Nanobody variants against a RelE/ParE family toxin

The target is a bacterial toxin of the RelE/ParE family, from a type II toxin-antitoxin system. The site is a mostly helical surface that mixes hydrophobic and charged side chains and takes in a short loop and part of a strand. All structures and binding effects described here come from computation, and none has been measured.

Target sequence: MAQVRLSARAFADLERIFEFIADRDPARALQTVQRIREAVMILERHPLIGRPVEEGRRELVMAHGRGTYVALYRWFPAEEGVLVLAVRHGCEAGHED

Starting nanobody sequence: EVQLVESGGGLVQAGGSLRLSCAASGFTFSDYRMFWYRQAPGKQRVVVASIRGDGPWGYSNSVKGRFTISRDNAKNTVYLQMNSLKPEDTAVYYCARLEGRGFDVELHWGQGTQVTVSS

Backbone model:
């Protein structure tokens, strides 16, 4: 199984998502982070499940509740590792490069 | 050592009011979002309200309009003003602070204070 790790940006994205939700709906905030974790952990067994995008990266679309989230990640087969590069809400206009 | 100590619980008639306090120590209180959770008999703990150090606050749908969270950073204390109380508000109320980062986020809990709302 692959090891899944978060980049510094991915940590900051999760904090931003948590704080944004907690300002409006505190019951949903921690639940949302936990559900993103559950979805991203699918990459341990299925690192190629996300759709390919530029520069060897992939996107995992995560639907839960009424929202969607997208994890941008890279798979490193030699290390059996996944690096989550960014996380965003699905209503945002794509990832900034 | 992080400590959270709740007080102000008790027995109150339906329609009444109660004010809970949570005294915090062992950390830079103004830097942290604080939460109130409750646990009704036989149920899991659920969030009631939260408040950031700099002011924004949120409420669960079941308590909007009836409960108000506030904080006094000079006294390291977070409050929950509970109005128009109903028997279904009967629960142990817990003050909590968020700990950890990324996927390893968890809550540090106080000891809890019992609120009982009679008909």
């Amino acid at each position: 199984m692959a090891q899944v790790r978060l980049s510094a940006r991915a940590f900051a994205d999760l904090e931003r998502i948590f704080e944004f939700i907690a300002d409006r709906d505190p019951a949903r905030a921690l639940q949302t982070v936990q559900r993103i974790r559950e979805a991203v952990m699918i990459l341990e067994r299925h690192p190629l499940i996300g759709r390919p995008v530029e520069e060897g990266r992939r996107e995992l679309v995560m639907a839960h509740g009424r929202g969607t989230y997208v994890a941008l990640y890279r798979w490193f087969p030699a290390e059996e590792g996944v690096l989550v590069l960014a996380v965003r809400h699905g209503c945002e206009a794509g990832h900034e490069d | 050592e992080v400590q959270l100590v709740e007080s102000g619980g008790g027995l109150v008639q339906a329609g009444g009011s109660l004010r809970l306090s949570c005294a915090a120590s062992g950390f830079t209180f103004s830097d942290y979002r604080m939460f109130w959770y409750r646990q009704a008999p036989g149920k899991q703990r659920v969030v009631v309200a939260s408040i950031r150090g700099d002011g924004p606050w949120g409420y669960s749908n079941s308590v909007k309009g009836r409960f108000t969270i506030s904080r006094d950073n000079a006294k390291n204390t977070v409050y929950l003003q509970m109005n128009s109380l109903k028997p279904e508000d009967t629960a142990v109320y817990y003050c909590a602070r968020l700990e950890g980062r990324g996927f390893d986020v968890e809550l540090h809990w106080g000891q809890g204070t019992q609120v009982t709302v009679s008909s």

Numbering is sequential along each chain and follows no antibody scheme. In the starting model, the binder's Arg33 (CDR1) forms salt bridges with target Glu19 and Asp23, and its Ser50 (CDR2) hydrogen bonds to the backbone of target Ala22. Binder Phe35 and Leu98 lie against target Phe18, while binder Phe103 (CDR3) sits among target Leu6, Leu14, Ile36, Arg37, Val40 and Met41. Every replacement is in the binder, and each mutant is compared with the parent sequence, the best design up to that point.

1. Arg52Trp, in CDR2, sends computed binding far down. In the parent sequence, Arg52 rests against target Asp23 and forms a salt bridge with it. The mutant has no reliably predicted pose. Tryptophan cannot supply the charge pair, and its rigid ring may also fit poorly beside the carboxylate.

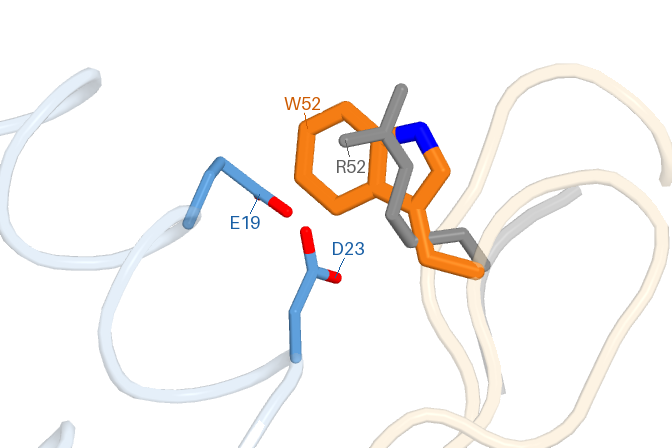
Arg52Trp laid onto the parent's pose, with the old side chain in gray, the new one in orange, and target Glu19 and Asp23 in blue. Dashes in these pictures mark polar contacts in a single prediction; the discussion ignores those that don't recur across predictions.

2. Arg101Asn, in CDR3, ranks about level with the parent sequence, which is retained. Asparagine still touches target Phe11 but gives up arginine's salt bridge to target Glu15. Packing shifts elsewhere, with binder Phe103 trading target Ile36 for Phe11. The salt bridge appears dispensable, or the new packing offsets it.

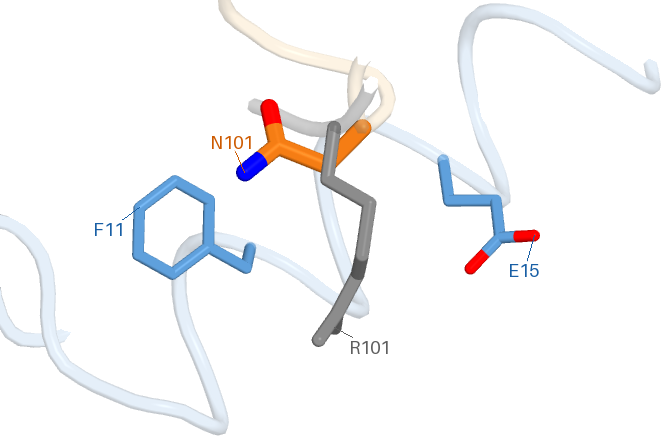
Arg101Asn with target Phe11 and Glu15.

3. With Gly100Leu, in CDR3, computed binding goes up. Glycine makes no lasting contact, whereas leucine reaches target Phe18 and Val33. Covering these hydrophobic helix residues plausibly outweighs a loss next door, where binder Arg101 gives up its packing against target Phe11 and its salt bridge to Glu15. This mutant becomes the parent sequence.

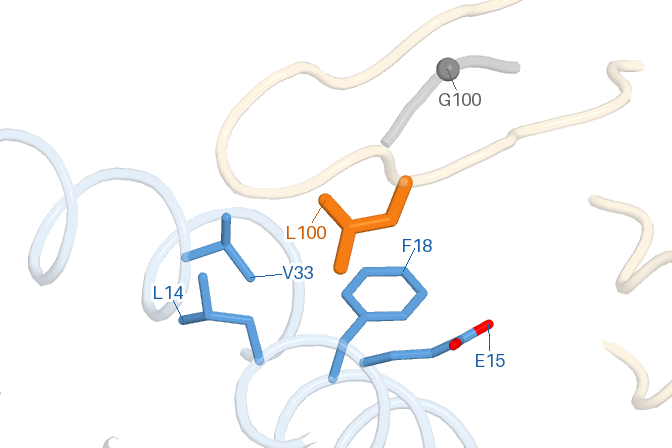
Gly100Leu with target Leu14, Glu15, Phe18 and Val33, the old binder laid onto the new pose.

4. Trp57Ser and Tyr59Ile, both in CDR2, together rank higher. Trp57 has no stable contact, while the serine grazes target Asp23 and Arg24. Position 59 exchanges packing against target Arg24 and Pro26 for a backbone-to-backbone hydrogen bond with Arg24. Binder Arg33 adds a hydrogen bond to the backbone of target Glu19 and binder Val47 reaches target Leu30, although binder Arg52 loses its packing against target Asp23. CDR2 may be seated better, but neither replacement can take the credit alone. Both are carried forward.

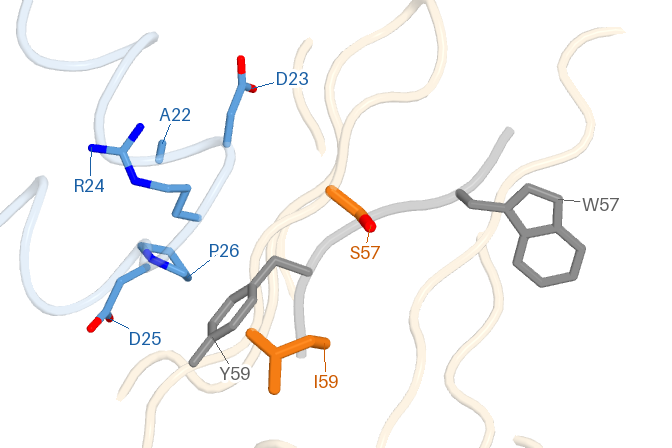
Tyr59Ile and Trp57Ser with target Ala22, Asp23, Arg24, Asp25 and Pro26.

5. The pair Pro56Ile (CDR2) and Gly102Ser (CDR3) ranks far lower. In the parent sequence, Pro56 lies against target Asp23, and Gly102 skims target Leu6, Phe11, Leu14 and Val33. The mutant cannot be placed with confidence. A polar side chain may be unwelcome so near that hydrophobic surface, though the two replacements are not separated here.

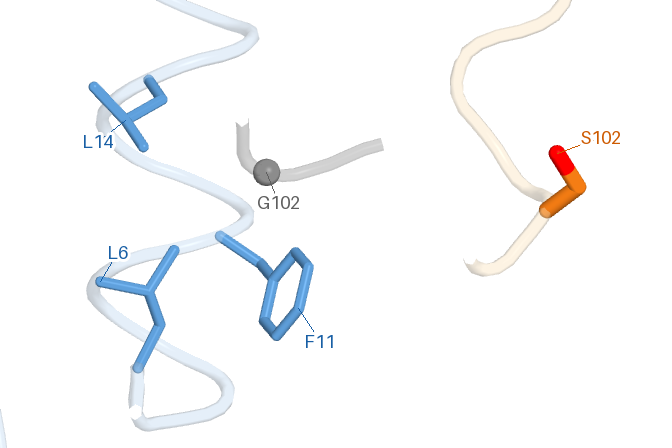
Gly102Ser laid onto the parent's pose, with target Leu6, Phe11 and Leu14.

6. Ile59Tyr with Phe103Leu leaves computed binding essentially unchanged, and neither is kept. Tyrosine preserves the backbone hydrogen bond to target Arg24. Leucine occupies the same patch as phenylalanine but no longer reaches target Met41, and binder Asp104 gains a salt bridge to target Arg37. In this combination, the patch seems to accept a smaller hydrophobic residue.

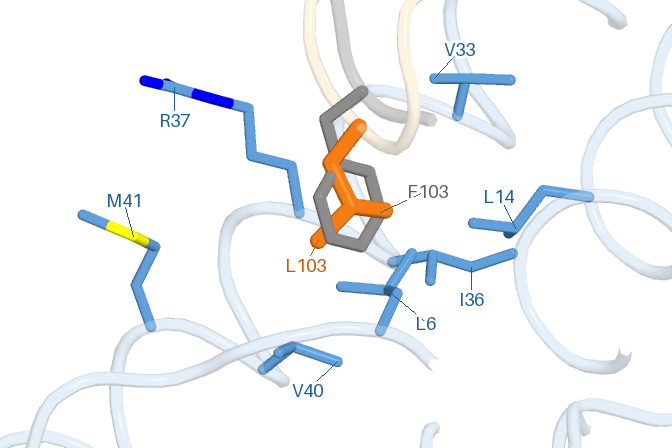
Phe103Leu with target Leu6, Leu14, Val33, Ile36, Arg37, Val40 and Met41.

7. Computed binding goes down with Ile59Asp. The backbone hydrogen bond to target Arg24 disappears, and aspartate finds no steady partner. Packing against target Asp23 passes from binder Pro56 to binder Arg52. A negative charge may be poorly suited to a stretch of target that already carries Asp23 and Asp25.

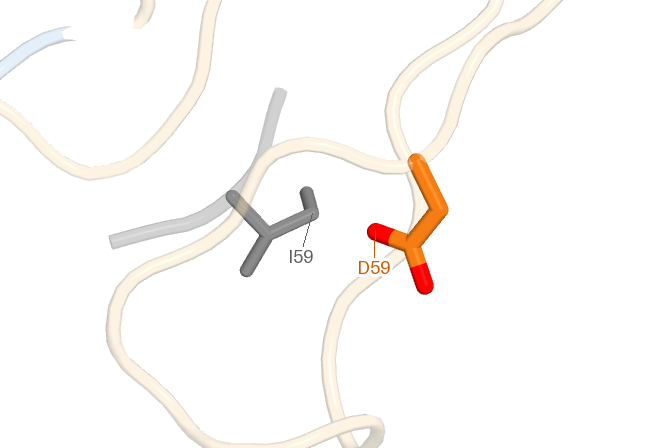
Ile59Asp, the old binder laid onto the new pose, with no target residue near enough to draw.

8. Arg101His and Gly102Tyr together rank much lower. Both positions touch the target only lightly before and after, around its Phe11. Binder Leu100 gains packing against target Phe11 and Glu15, and binder Asp104 pairs with target Arg37. However, binder Pro56, Ile59 and Phe103 lose their contacts with target Asp23, Arg24 and Ile36, respectively. Making room for a ring in place of glycine may shift the binder, though the histidine could also contribute.

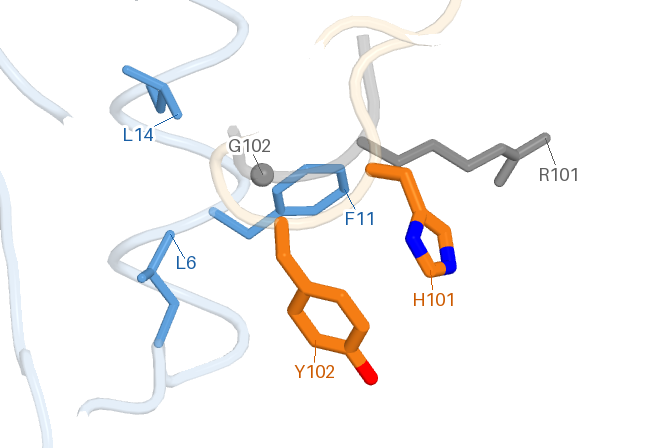
Gly102Tyr and Arg101His with target Leu6, Phe11 and Leu14.

9. Pro56Gly plus Ile59Tyr ranks about the same, so the parent sequence stands. Glycine loses proline's contact with target Asp23, but binder Arg52 now packs there and may compensate. Tyrosine again holds the backbone hydrogen bond to target Arg24.

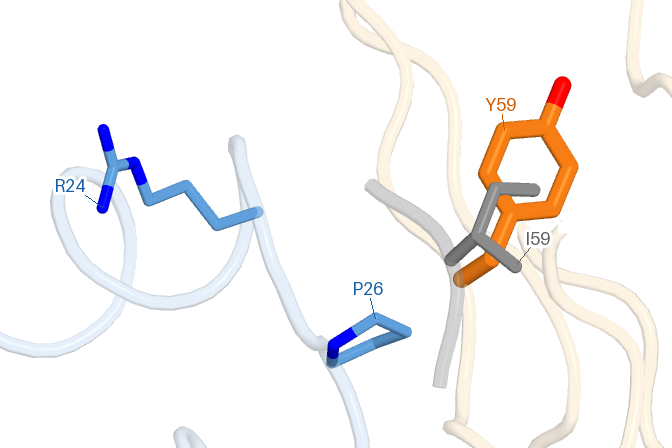
Ile59Tyr with target Arg24 and Pro26.

10. Ser50Glu with Phe103Trp takes computed binding sharply down. The modelled binder adopts a different pose. Position 50 leaves target Ala22 and Pro26 for a salt bridge with target Arg58, and the tryptophan lies against target Arg35, Ile36, Ala39, Met62, Ala63, His64 and Tyr69. The move suggests that one or both larger side chains fit the original site poorly.

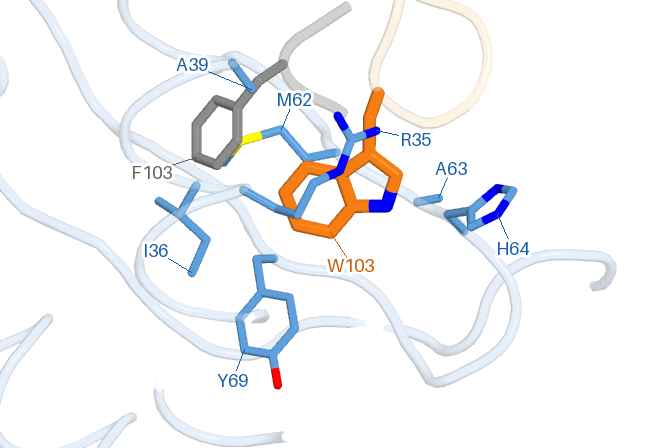
Phe103Trp with target Arg35, Ile36, Ala39, Met62, Ala63, His64 and Tyr69, the old binder laid onto the new pose.

11. The mutant carrying Ser50Gly and Gly102Val ranks far lower. Its pose is uncertain. Glycine removes the hydroxyl suited to bonding with the backbone of target Ala22, while valine adds a branched side chain near target Leu6, Phe11 and Leu14. Either change could be responsible.

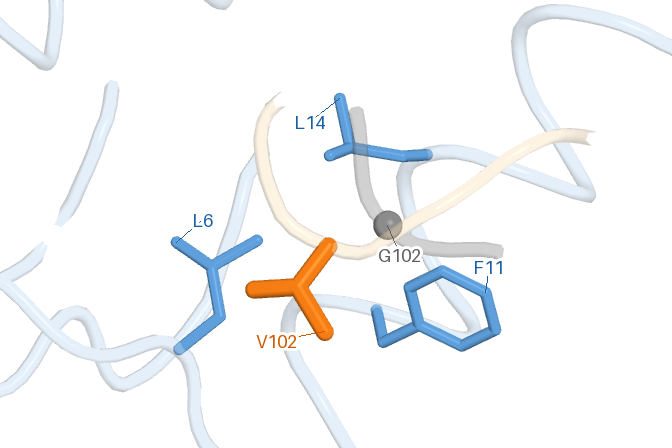
Gly102Val with target Leu6, Phe11 and Leu14.

12. Arg33Gln and Phe35Lys, both in CDR1, bring computed binding down steeply. No dependable complex is predicted. Glutamine cannot reproduce arginine's salt bridges to target Glu19 and Asp23, and lysine puts a charge where phenylalanine meets target Phe18 and Pro26. Both look like chemical mismatches, although their separate costs are unknown.

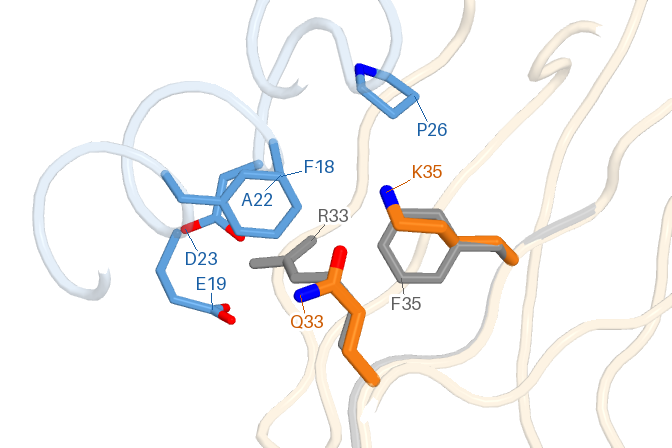
Arg33Gln and Phe35Lys laid onto the parent's pose, with target Phe18, Glu19, Ala22, Asp23 and Pro26.

13. Ser50Phe ranks far below the parent sequence. Serine fits against target Pro26 while hydrogen bonding to the backbone of target Ala22, and the mutant has no trustworthy pose. Phenylalanine lacks the hydroxyl and is probably too large for this close approach.

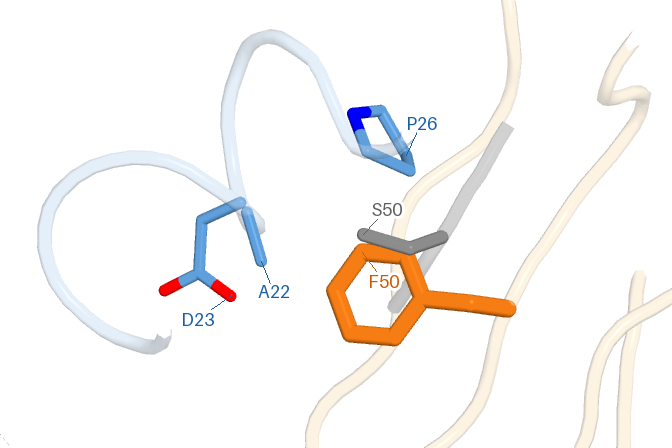
Ser50Phe with target Ala22, Asp23 and Pro26.

14. With Arg101Glu and Val105Ala, both in CDR3, computed binding goes down a long way. Position 101 still brushes target Phe11, and alanine loses valine's faint contact with target Leu30. Farther away, binder Phe35, Pro56 and Ile59 lose their contacts with target Pro26, Asp23 and Arg24, respectively. The small local changes do not explain so large a drop, though repulsion between the new glutamate and target Glu15 is one possibility.

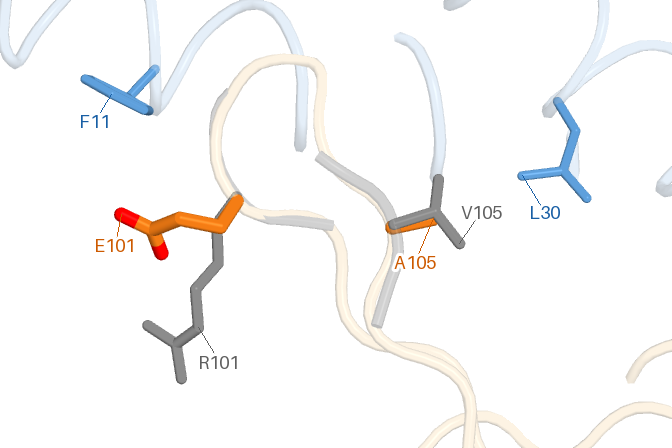
Arg101Glu and Val105Ala with target Phe11 and Leu30.

15. Arg101Gly alone ranks far lower. The mutant cannot be positioned reliably, yet the parent's arginine only grazes target Phe11, so lost contacts are a poor explanation. Asparagine is tolerated here in mutant 2, albeit before Leu100 is present. Perhaps another glycine beside binder Gly102 makes CDR3 too flexible.

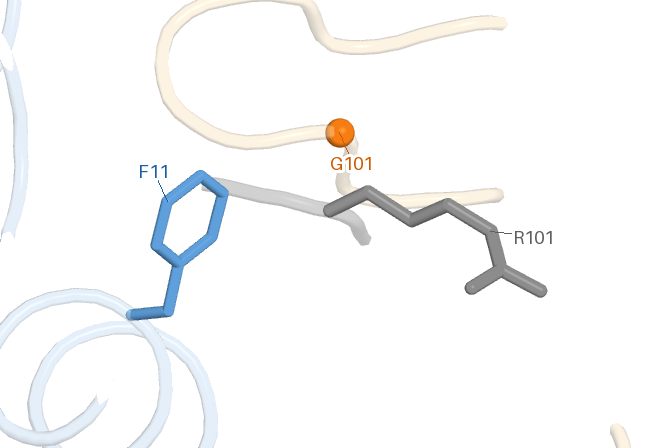
Arg101Gly with target Phe11.

16. Computed binding goes far down with Arg33Thr. The parent's arginine forms salt bridges with target Glu19 and Asp23 and hydrogen bonds to the backbone of target Glu19 and Ala22. Threonine is short and neutral, and no convincing pose emerges. This single replacement supports a role for Arg33 as an anchor on the acidic part of the helix.

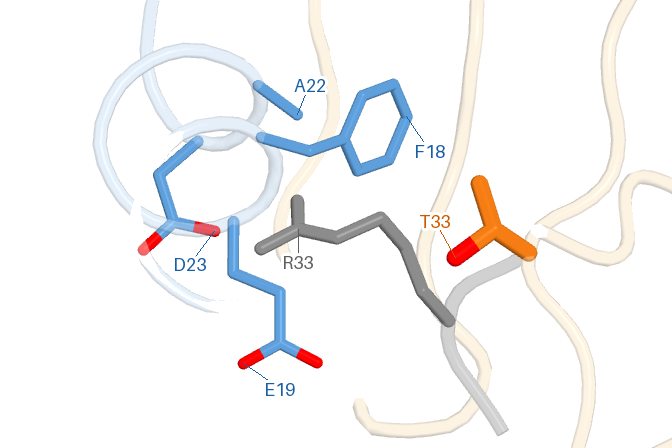
Arg33Thr with target Phe18, Glu19, Ala22 and Asp23.

17. Arg101Gly combined with Phe103Leu ranks much lower. The pose is too uncertain to show whether leucine keeps phenylalanine's place by target Leu6, Leu14 and Val40. Arg101Gly is probably enough to account for the result, since it is costly alone and Leu103 is tolerated in mutant 6.

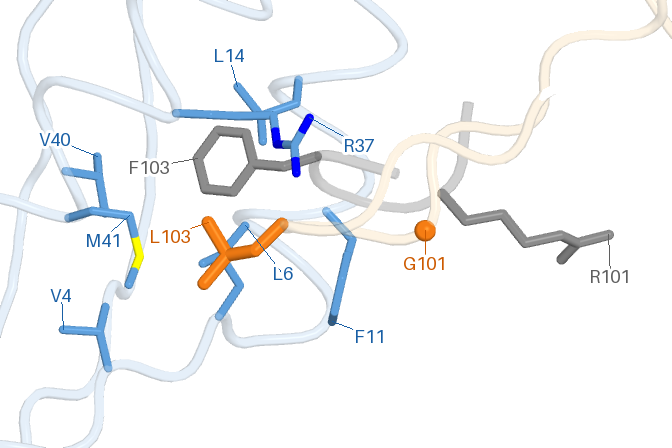
Phe103Leu and Arg101Gly with target Val4, Leu6, Phe11, Leu14, Arg37, Val40 and Met41.

18. Pro56Val with Ile59Tyr ranks higher and becomes the parent sequence. Valine lies against target Asp23 as proline does, and tyrosine keeps the backbone hydrogen bond to target Arg24, so the contacts do not explain the gain. Mutant 9 differs only in having glycine at 56, which indicates that valine is preferable to glycine alongside Tyr59, perhaps because it retains packing and restrains the loop.

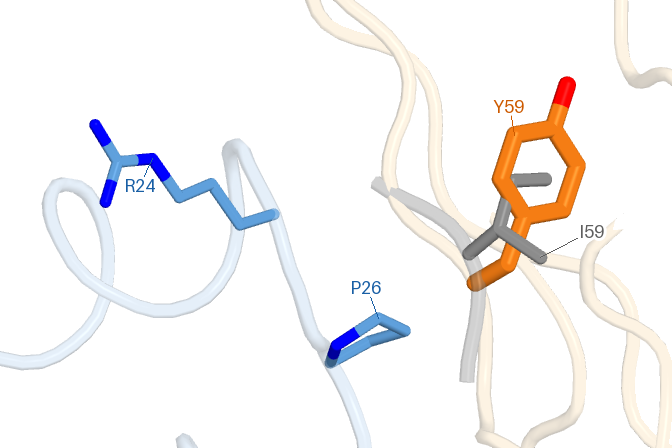
Ile59Tyr beside target Arg24 and Pro26.

19. Tyr59Val moves computed binding down and is not kept. The backbone hydrogen bond to target Arg24 gives way to glancing contact with target Arg24, Asp25 and Pro26. Tyrosine and isoleucine can support this bond while valine and aspartate do not, suggesting that a larger, mostly hydrophobic side chain helps position the backbone.

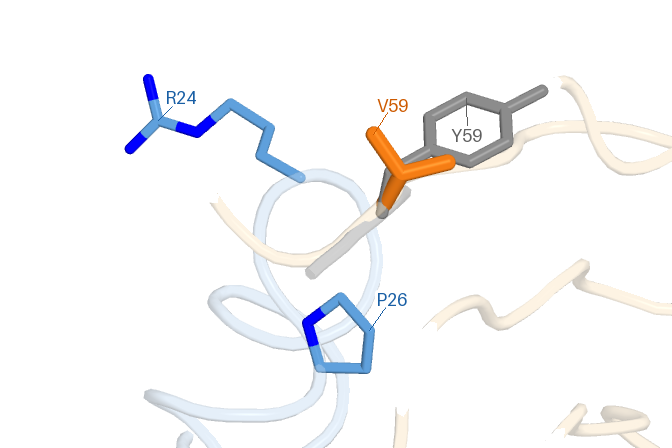
Tyr59Val with target Arg24 and Pro26.

The best design overall is mutant 18, which ranks far higher than the start and has a confidently predicted interface. It differs from the start by Pro56Val, Trp57Ser and Gly100Leu, with position 59 back at tyrosine.

Final nanobody sequence: EVQLVESGGGLVQAGGSLRLSCAASGFTFSDYRMFWYRQAPGKQRVVVASIRGDGVSGYSNSVKGRFTISRDNAKNTVYLQMNSLKPEDTAVYYCARLELRGFDVELHWGQGTQVTVSS

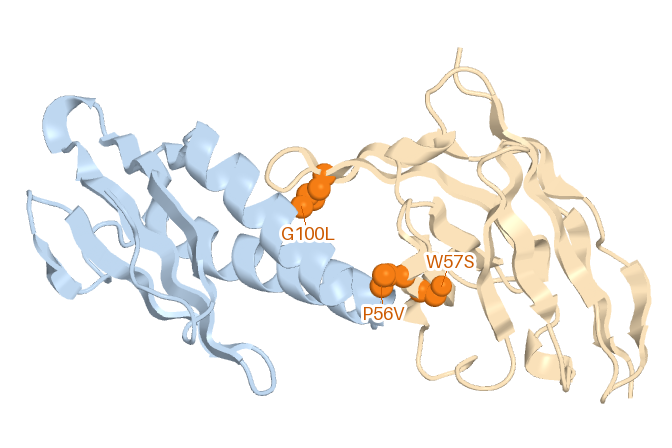
The whole final complex, with the target in pale blue, the binder in pale orange and the side chains that differ from the start as orange spheres.

The predictions favor a binder that meets the target's acidic patch with positive charge and covers its hydrophobic helix surfaces. On the polar side, that means binder Arg33 at target Glu19 and Asp23, binder Arg52 at Asp23, and a small hydrogen bond donor, binder Ser50, at the backbone of target Ala22. CDR2 does best with Val56, Ser57 and Tyr59 together, its backbone bonded to target Arg24. On the hydrophobic side, binder Phe35, Leu98 and Leu100 gather around target Phe18, with Leu100 also reaching target Leu14 and Val33, and binder Val47 covers target Pro26, Ala27 and Leu30. Binder position 103 fills the patch around target Leu6 and Val40 with phenylalanine, or possibly leucine.

In the binder, the predictions disfavor losing the arginine at 33 or 52, adding bulk at 50, placing aspartate or valine at 59, and putting glycine at 101. Keeping Gly102 also looks prudent, although every replacement there is tested alongside another change.